# Side-chain replacements in a minibinder against a TPA1/OFD1 domain protein

Target, a prolyl 3,4-dihydroxylase TPA1/OFD1 N-terminal domain-containing protein from Enterobacterales: MLKNLWKSEMEIFPFNHFFCNSCISSNVTEGILQWLISTNSWKRVNEYFYDQYEFSLYDAKLPDEILFLKEDFFCDELKSFIENKFDVVLKNKVDIVAHKLISGDKIKIHNDFIEGQESHRILFHFNKNWKEENGGYFMIFSKDEPESLEKIIPPLHGSVQGFEISQNSHHAVSQVYDFERYTVIYSFYRKGNENI

Starting minibinder, 90 residues: DIEEKFKEIADEMKDRLKEELKEMGIDSDEREEELEKLMMIAFRVFRSFLDIFDDDDDDDDDDDEEKEEKIKKILVRALSVALKQFKKKK

Folding the sequences together gives this model.
């Protein structure tokens, strides 16, 4: 299921990240998208640096065909991928959250870094019929400044991206236009930083 | 006025962007359409930053010249990354 993910290339500038353009099969991505559209689990969150809908997959009822998103074989493969590609050892803990940004929503520059917390993130995108005018680009910066923008990554349907969270992992999501931008996010935790 | 500032910078870069498209093998009939796409992407990326100029930053005693120079830097970066993303697509 994730063979193309394992073929993806690691990039280290401005911080460690990867992108896989066609990672998930079309029938699986369609099934997940149809569930994301129809579920009533969405909760609106408005914070200083972002506005979005979100919910934990552990707080939702998943149809049988997509229960695999929470199953050990899938989560363990993602864990092994991160451990291999980033040369790290992870705890068994994994959090899984769905995000939805609608027209006008964006996420401001931030790095997500909290000592001893989430260290690595994988984002699965489910955005059928997305076009450039819909925005919602993942933006990567070398500094906590808009002028340091280095890369934009389109949220292509069936694509996967991920990165190491650090004090330097500056990123944002550009404003969305006339679209509902869906993402499922796996959060992993590095072993061995608890004592700092 | 922010749209006019973007238009000024885009006009300054227009010949360079057209030359980049030509080097990618995009024919003259498509070049204008693709240029408009690039500019649209760049502007929408730029608009994501507009609220850093609004507001809550009480420590910012910058005069209008500093704000305009910062706006220009961001617009140039947005155009640069839009072009880079476009090249990757090809």
């Amino acid at each position: 299921m994730l063979k193309n993910l394992w073929k993806s290339e690691m990039e280290i500038f401005p911080f460690n990240h990867f992108f896989c353009n066609s990672c998930i099969s079309s029938n699986v991505t369609e099934g997940i998208l149809q569930w994301l559209i129809s579920t009533n689990s969405w909760k609106r969150v408005n914070e200083y640096f972002y506005d979005q809908y979100e919910f934990s997959l552990y707080d939702a009822k998943l149809p049988d065909e997509i229960l695999f998103l929470k199953e050990d074989f899938f989560c363990d493969e993602l864990k092994s991928f991160i451990e291999n590609k980033f040369d790290v050892v992870l705890k068994n803990k994994v959090d899984i959250v769905a995000h939805k940004l609608i027209s006008g929503d964006k996420i401001k520059i931030h790095n997500d870094f909290i000592e001893g917390q989430e260290s690595h993130r994988i984002l699965f995108h489910f955005n059928k019929n997305w076009k450039e005018e819909n925005g919602g680009y993942f933006m990567i910066f070398s500094k906590d400044e808009p002028e340091s923008l280095e890369k934009i990554i389109p949220p292509l349907h069936g694509s996967v991206q991920g990165f190491e969270i650090s004090q330097n992992s500056h990123h944002a999501v550009s404003q969305v236009y006339d679209f509902e931008r869906y993402t499922v996010i796996y959060s992993f935790y590095r072993k061995g930083n608890e004592n700092i | 006025d922010i749209e006019e500032k973007f238009k000024e910078i885009a006009d300054e870069m227009k010949d360079r962007l057209k030359e980049e498209l030509k080097e990618m093998g995009i024919d003259s009939d498509e070049r204008e359409e693709e240029l408009e796409k690039l500019m649209m992407i760049a502007f929408r990326v730029f608009r994501s930053f507009l609220d850093i100029f609004d507001d809550d930053d009480d420590d910012d005693d910058d005069d209008d010249e500093e704000k305009e120079e910062k706006i220009k830097k961001i617009l140039v970066r947005a155009l640069s990354v839009a072009l880079k993303q476009f090249k990757k697509k090809k």

The site combined nonpolar strand residues of the target (Tyr137, Met139, Phe141, Ile152) with a loop proline (Pro146), acidic residues (Glu132, Glu133, Glu147, Glu150) and a basic pair (Lys106, Lys108). The binder met it with helices 2 and 3. Nothing here was measured: the structures were predicted, and every binding outcome was inferred from them.

Each variant was made from, and compared with, the baseline, meaning the best design up to that point. Residues numbered above 90 belong to the target, and the rest to the binder unless stated otherwise.

1. The variant p.Met40Phe + p.Asp56Thr + p.Ile74Phe was predicted to bind more weakly. Met40 had rested against target Glu132 and Glu133, and Ile74 against Pro146 and Glu147, whereas the phenylalanines kept only Glu133 and Pro146, respectively. Thr56 gave up a glancing contact with target Tyr48. Rigid rings may have fitted less well than the aliphatic chains, but no replacement was tested alone.

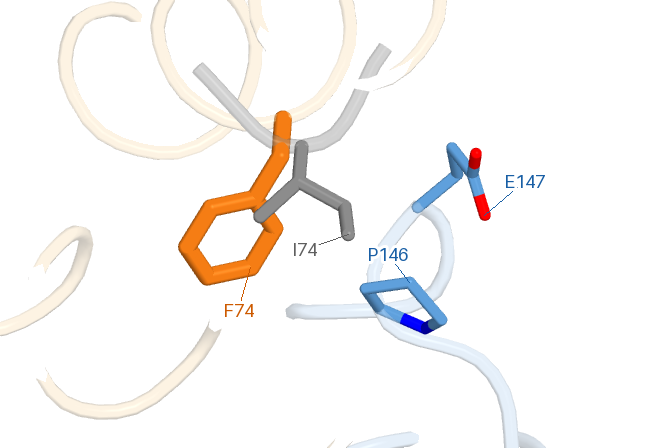
The p.Ile74Phe replacement, with the old side chain in gray, the new one in orange, and target Pro146 and Glu147 in blue. Throughout, dashed lines are the polar contacts of just the one model drawn; the text counts only contacts that most of the models share.

2. With p.Arg47Leu + p.Lys70Glu + p.Arg77Lys, predicted affinity was about the same. Arg77 had formed a hydrogen bond to the target's Leu149 backbone and a salt bridge with Glu150, while Lys77 only lay against Glu147 and Leu149. Glu70 brought a like charge near Glu147, and position 47 stayed marginal. These seemingly unfavorable changes carried no clear net cost.

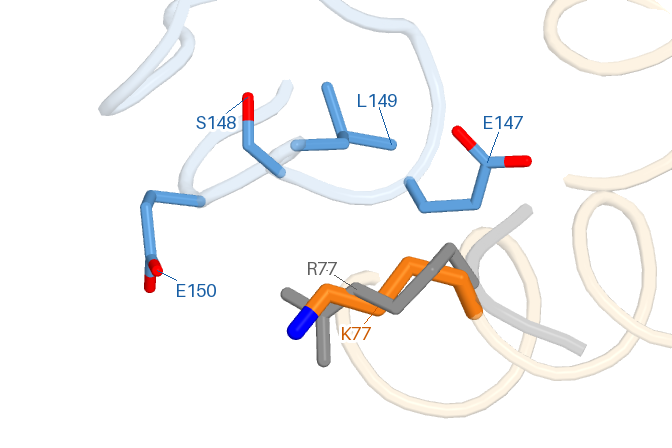
The p.Arg77Lys replacement beside target Glu147, Ser148, Leu149 and Glu150.

3. The replacement p.Ser48Ala was predicted to weaken binding greatly. Ser48 had touched target Ser174 and made hydrogen bonds to the Gln175 backbone and, through its own backbone, to Lys106. Ala48 met Met139 instead, and the binder shifted, taking Met40 and Ile41 off Glu132. Since alanine lacks only the hydroxyl, that group probably helped hold helix 2 in register.

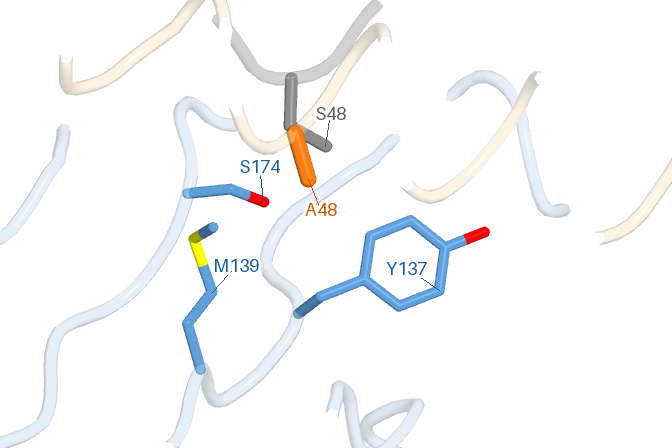
The p.Ser48Ala replacement near target Tyr137, Met139 and Ser174, with the old binder superimposed on the new pose.

4. Predicted affinity was much lower for p.Arg77Lys + p.Val81Ile + p.Ala82Ser. Lys77 touched target Leu149 but made neither of the arginine's polar bonds. Ile81 added Lys151 to the valine's contacts, and Ser82 lost a faint touch on Ile152. Lys77 had been tolerated in variant 2, so extra bulk at 81 or polarity at 82 seemed the likelier cause.

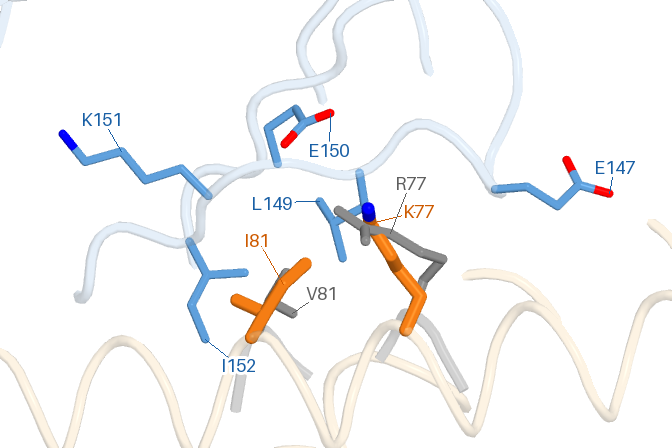
The p.Val81Ile and p.Arg77Lys replacements with target Glu147 and Leu149 through Ile152.

5. On its own, p.Phe49Trp was predicted to destabilize the complex severely. Phe49 had nestled among target Ile109, Met139, Phe141 and Pro146. Trp49 left the first three, lying along Pro146, Glu147 and Leu149 with a hydrogen bond to the Pro146 backbone. The indole was probably too large for the hydrophobic pocket, and the new bond was apparently a poor exchange for filling it.

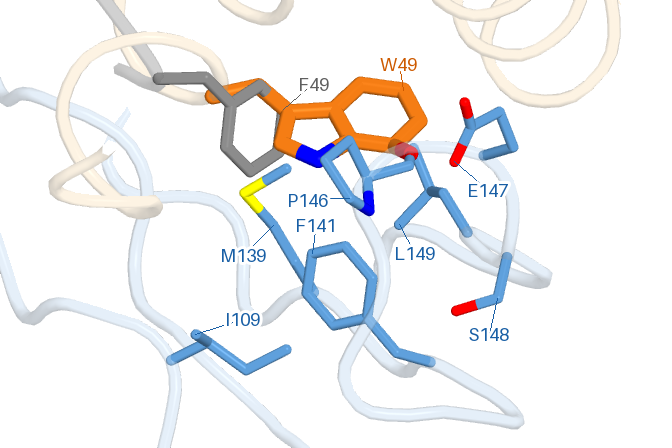
The p.Phe49Trp replacement among target Ile109, Met139, Phe141 and Pro146 through Leu149.

6. The single replacement p.Arg77Lys left predicted affinity essentially unchanged. This time the lysine preserved the contact with target Glu147, the hydrogen bond to the Leu149 backbone and the salt bridge with Glu150. Either long, flexible, positive side chain appeared to suit this acidic stretch.

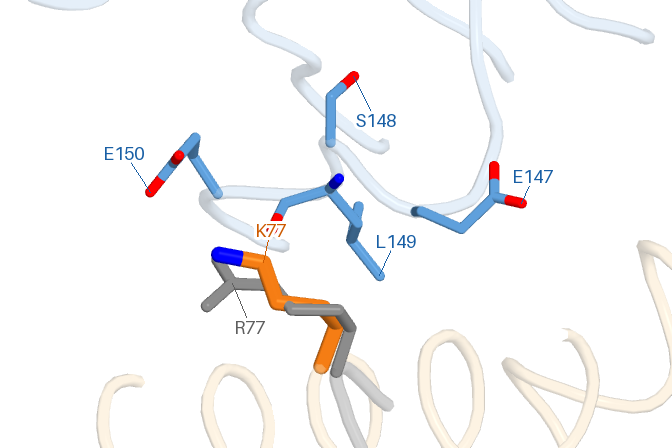
Target Glu147 through Glu150 around the p.Arg77Lys replacement.

7. The replacement p.Ala82Lys was expected to hurt binding. Ala82 had only grazed target Ile152, and the lysine leaned on it more fully. Further along helix 3, Gln85 traded its Pro154 contact for a hydrogen bond to the Ile152 backbone, and Lys89 lost its salt bridge with Glu132. This mix of gains and losses offered no clear explanation.

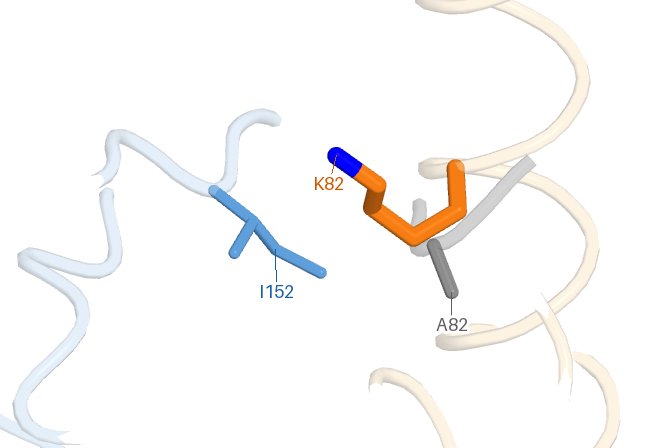
The p.Ala82Lys replacement next to target Ile152.

8. The variant p.Ser48Ala + p.Asp51Ile + p.Gln85Tyr was predicted to bind far more weakly. Ala48 again lacked the serine's hydrogen bonds, and Ile51 could not reproduce the aspartate's salt bridges with target Lys106 and Lys108. Tyr85 kept the contacts with Ile152 and Pro154 and added a hydrogen bond to Glu132. Given variant 3, losing Ser48 could have sufficed, leaving the effects of the other two unresolved.

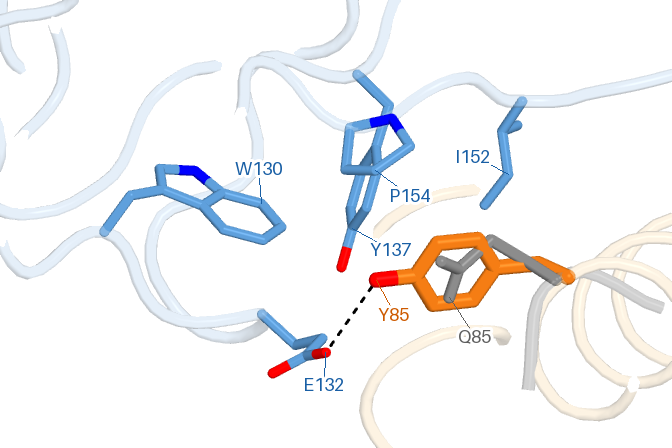
The p.Gln85Tyr replacement with target Trp130, Glu132, Tyr137, Ile152 and Pro154.

9. No clear change in binding was predicted for p.Arg44Gln + p.Arg47Phe + p.Lys89His. Gln44 kept the arginine's hydrogen bond to the target's Glu133 backbone and also reached the backbones of Glu132 and Gly135. Phe47 merely brushed Tyr177, and His89 dropped the salt bridge with Glu132. The changes may have canceled out, or each may have mattered little.

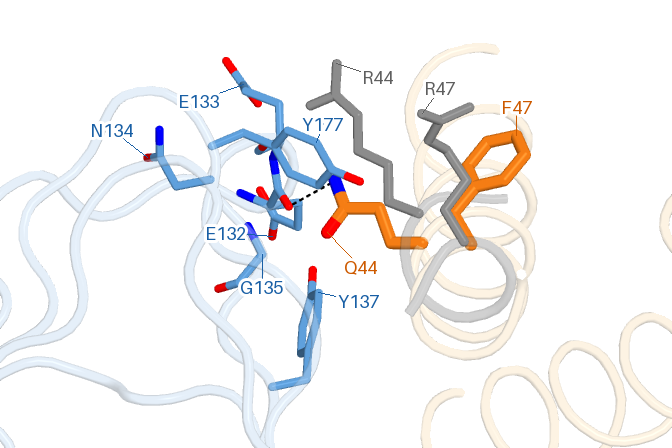
The p.Arg44Gln and p.Arg47Phe replacements near target Glu132 through Gly135, Tyr137 and Tyr177.

10. Together, p.Lys73Glu + p.Arg77Gln + p.Gln85Glu lowered predicted affinity. Glu73 put a negative charge beside target Glu147, where a positive one had been. Gln77 held the hydrogen bond to Leu149 but not the salt bridge with Glu150, and Glu85 lost touch with Pro154. All three made helix 3 more negative, which plausibly suited the acidic surface opposite less well.

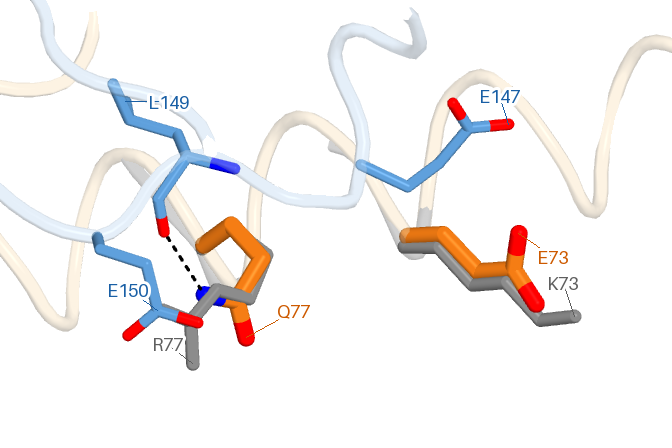
The p.Arg77Gln and p.Lys73Glu replacements with target Glu147, Leu149 and Glu150.

11. The replacement p.Arg77Phe was expected to hurt binding badly. The binder could not be placed reliably on the target, so no new contacts could be described. A phenyl ring offers neither a charge for target Glu150 nor a hydrogen-bond donor for the Leu149 backbone, and its rigid bulk may also have been hard to accommodate.

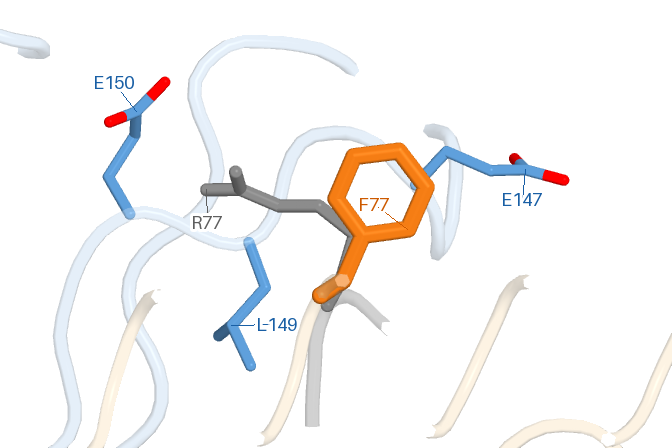
The p.Arg77Phe replacement shown with target Glu147, Leu149 and Glu150.

12. The variant p.Met13Gln was predicted to bind more tightly and became the baseline. Position 13 lay in helix 1, where neither side chain made lasting contact with the target. At the interface, Arg44 stopped resting against target Glu133 but kept its hydrogen bond. The contacts did not explain the gain, although an indirect effect on the binder's fold was possible.

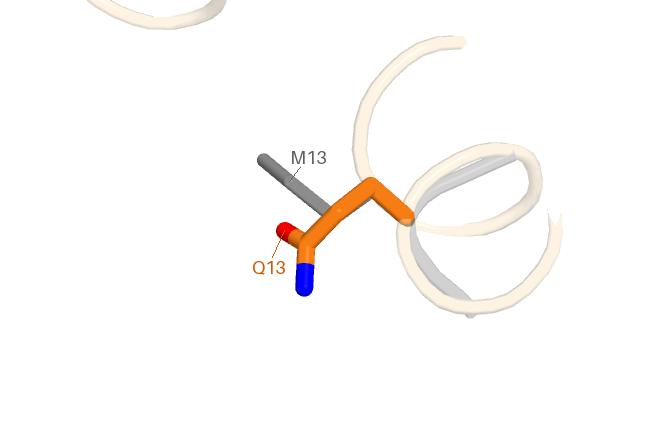
The p.Met13Gln replacement, with no target residue near enough to be drawn.

13. On the new baseline, p.Ser48Ala was predicted to destabilize the complex greatly. As in variant 3, the hydrogen bonds to target Lys106 and Gln175 gave way to a contact with Met139, and the binder moved. Lys37 and Met40 both came off Glu132. The repeat supported a role for the serine as a polar anchor.

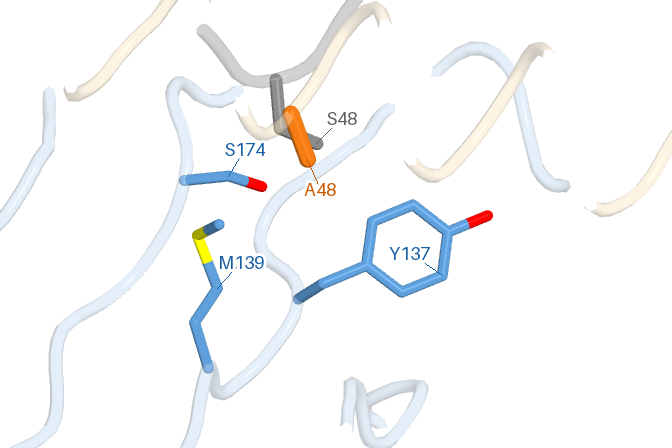
Target Tyr137, Met139 and Ser174 around p.Ser48Ala, with the old binder overlaid on the new pose.

14. For p.Arg47Leu + p.Arg77Gln + p.Val81Asn, predicted affinity was far lower. Gln77 still touched target Leu149 but lost the arginine's salt bridge and its hydrogen bonds to the target backbone. Asn81 bonded to the backbones of Glu150 and Ile152, yet gave up the valine's close fit against Leu149 and Glu150. Leu47 remained peripheral. Lost nonpolar contact at 81 may have contributed, though it could not be separated from the change at 77.

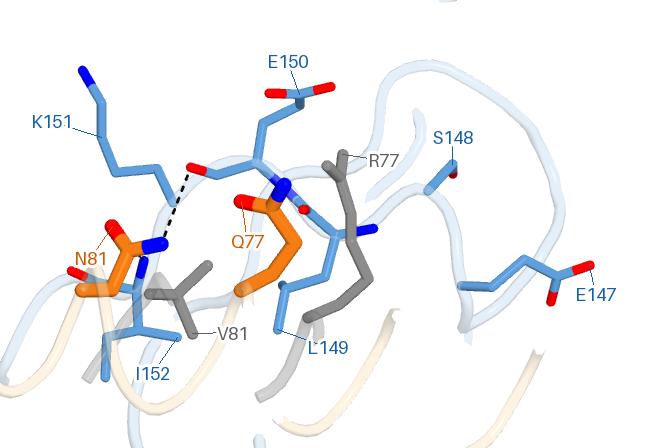
The p.Val81Asn and p.Arg77Gln replacements along target Glu147 through Ile152.

15. The replacement p.Lys84Arg was expected neither to help nor to hurt, and was not kept. Arg84 retained the lysine's hydrogen bond to the target's Glu150 backbone and added a salt bridge with the same residue. Meanwhile, Arg77 no longer lay against Glu147, nor Gln85 against Pro154, which may have offset the new ion pair.

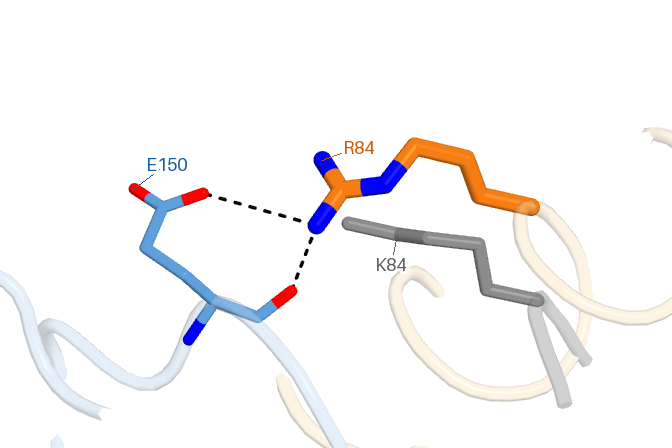
The p.Lys84Arg replacement beside target Glu150.

16. Introducing p.Arg44Pro was predicted to weaken binding. Pro44 touched target Gly135 and Tyr177 but lacked the arginine's hydrogen bond to the Glu133 backbone. Nearby, Met40 parted from Glu132 and Phe49 from Ile109. Proline has no amide hydrogen to give to a helix, so it may have distorted helix 2 and disturbed these neighbors.

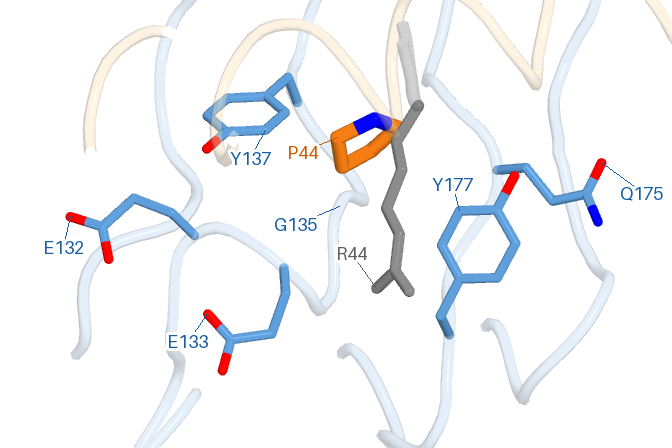
The p.Arg44Pro replacement with target Glu132, Glu133, Gly135, Tyr137, Gln175 and Tyr177.

17. The combination p.Arg44Val + p.Ala82Gln + p.Lys84Arg was predicted to strengthen binding and became the baseline. Val44 gave up the hydrogen bond to target Glu133 and sat against both Tyr137 and Tyr177, aromatic surfaces suited to a small nonpolar group. Val45 gained contact with Met139, and Arg47 with Tyr177. Gln82 only skimmed Ile152, and Arg84 again paired with Glu150. Because Arg84 alone had been neutral, Val44 was a plausible contributor, but it was never isolated.

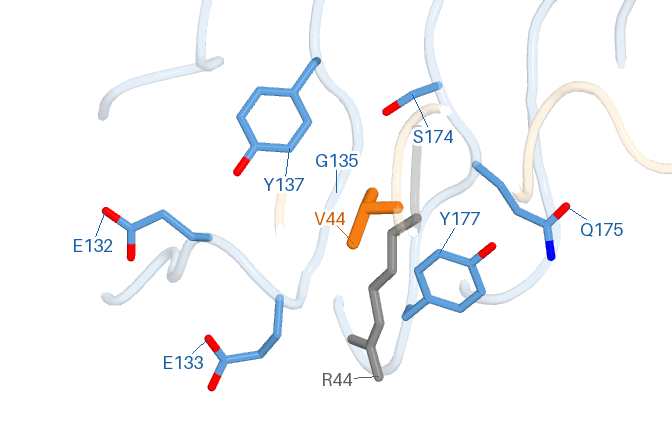
The p.Arg44Val replacement with target Glu132, Glu133, Gly135, Tyr137, Ser174, Gln175 and Tyr177.

18. With p.Lys73Arg, predicted affinity stayed about level, and the baseline was retained. Arg73 turned the lysine's simple contact with target Glu147 into a salt bridge, and Ile74 regained its touch on that residue. However, binder Lys88 lost a salt bridge with target Glu11, so one ion pair may simply have replaced another.

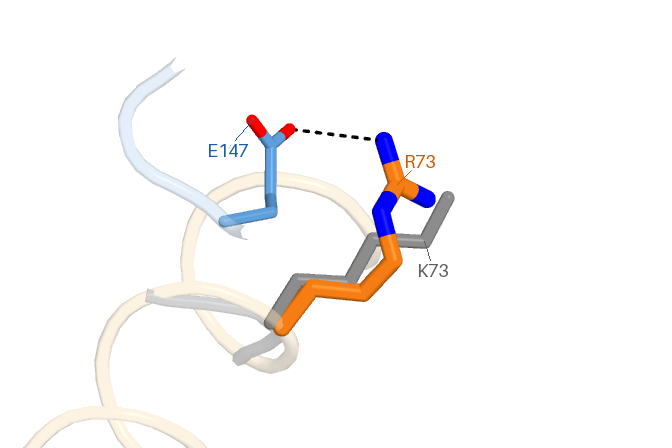
The p.Lys73Arg replacement next to target Glu147.

The best design overall was variant 17, which carried p.Met13Gln + p.Arg44Val + p.Ala82Gln + p.Lys84Arg. It was predicted to bind far more tightly than the starting design, and its interface was modelled with confidence.

Final sequence: DIEEKFKEIADEQKDRLKEELKEMGIDSDEREEELEKLMMIAFVVFRSFLDIFDDDDDDDDDDDEEKEEKIKKILVRALSVQLRQFKKKK

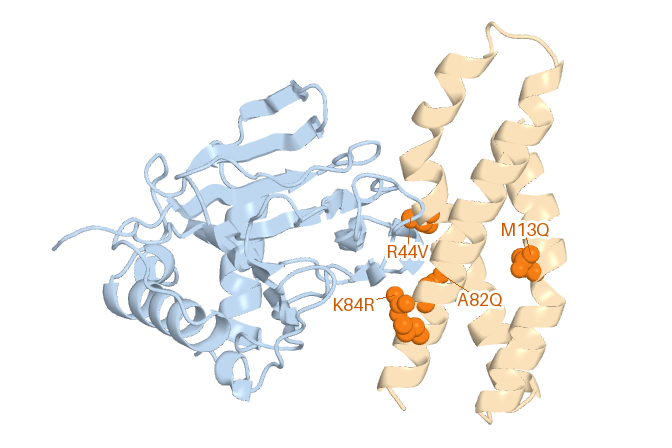
The whole final complex, with the target in pale blue, the binder in pale orange and the side chains that differ from the start as orange spheres.

Against this target, the predictions favored two closely fitted anchors on helix 2: serine at 48, bonding to the target's Gln175 backbone, and phenylalanine at 49, filling the pocket of Ile109, Met139, Phe141 and Pro146. The best design also kept Asp51 opposite Lys106 and Lys108 and placed a small nonpolar residue at 44 against Tyr137 and Tyr177, although neither choice was tested separately. On helix 3, the predictions favored arginine or lysine at 77, facing the target's Glu147 to Glu150 stretch. They also appeared to favor valine at 81, which was only ever changed in combination. Either basic residue served at 73 and 84, position 47 seemed tolerant, and glutamine was preferred to methionine at 13, away from the interface.

The replacements to avoid, by these predictions, were alanine at 48, tryptophan at 49 and phenylalanine at 77, followed by proline at 44, lysine at 82 and a combined shift toward negative charge at 73, 77 and 85. Extra hydrogen bonds or salt bridges did not reliably raise predicted affinity, and preserving the fit and chemistry of positions 48, 49 and 77 mattered more.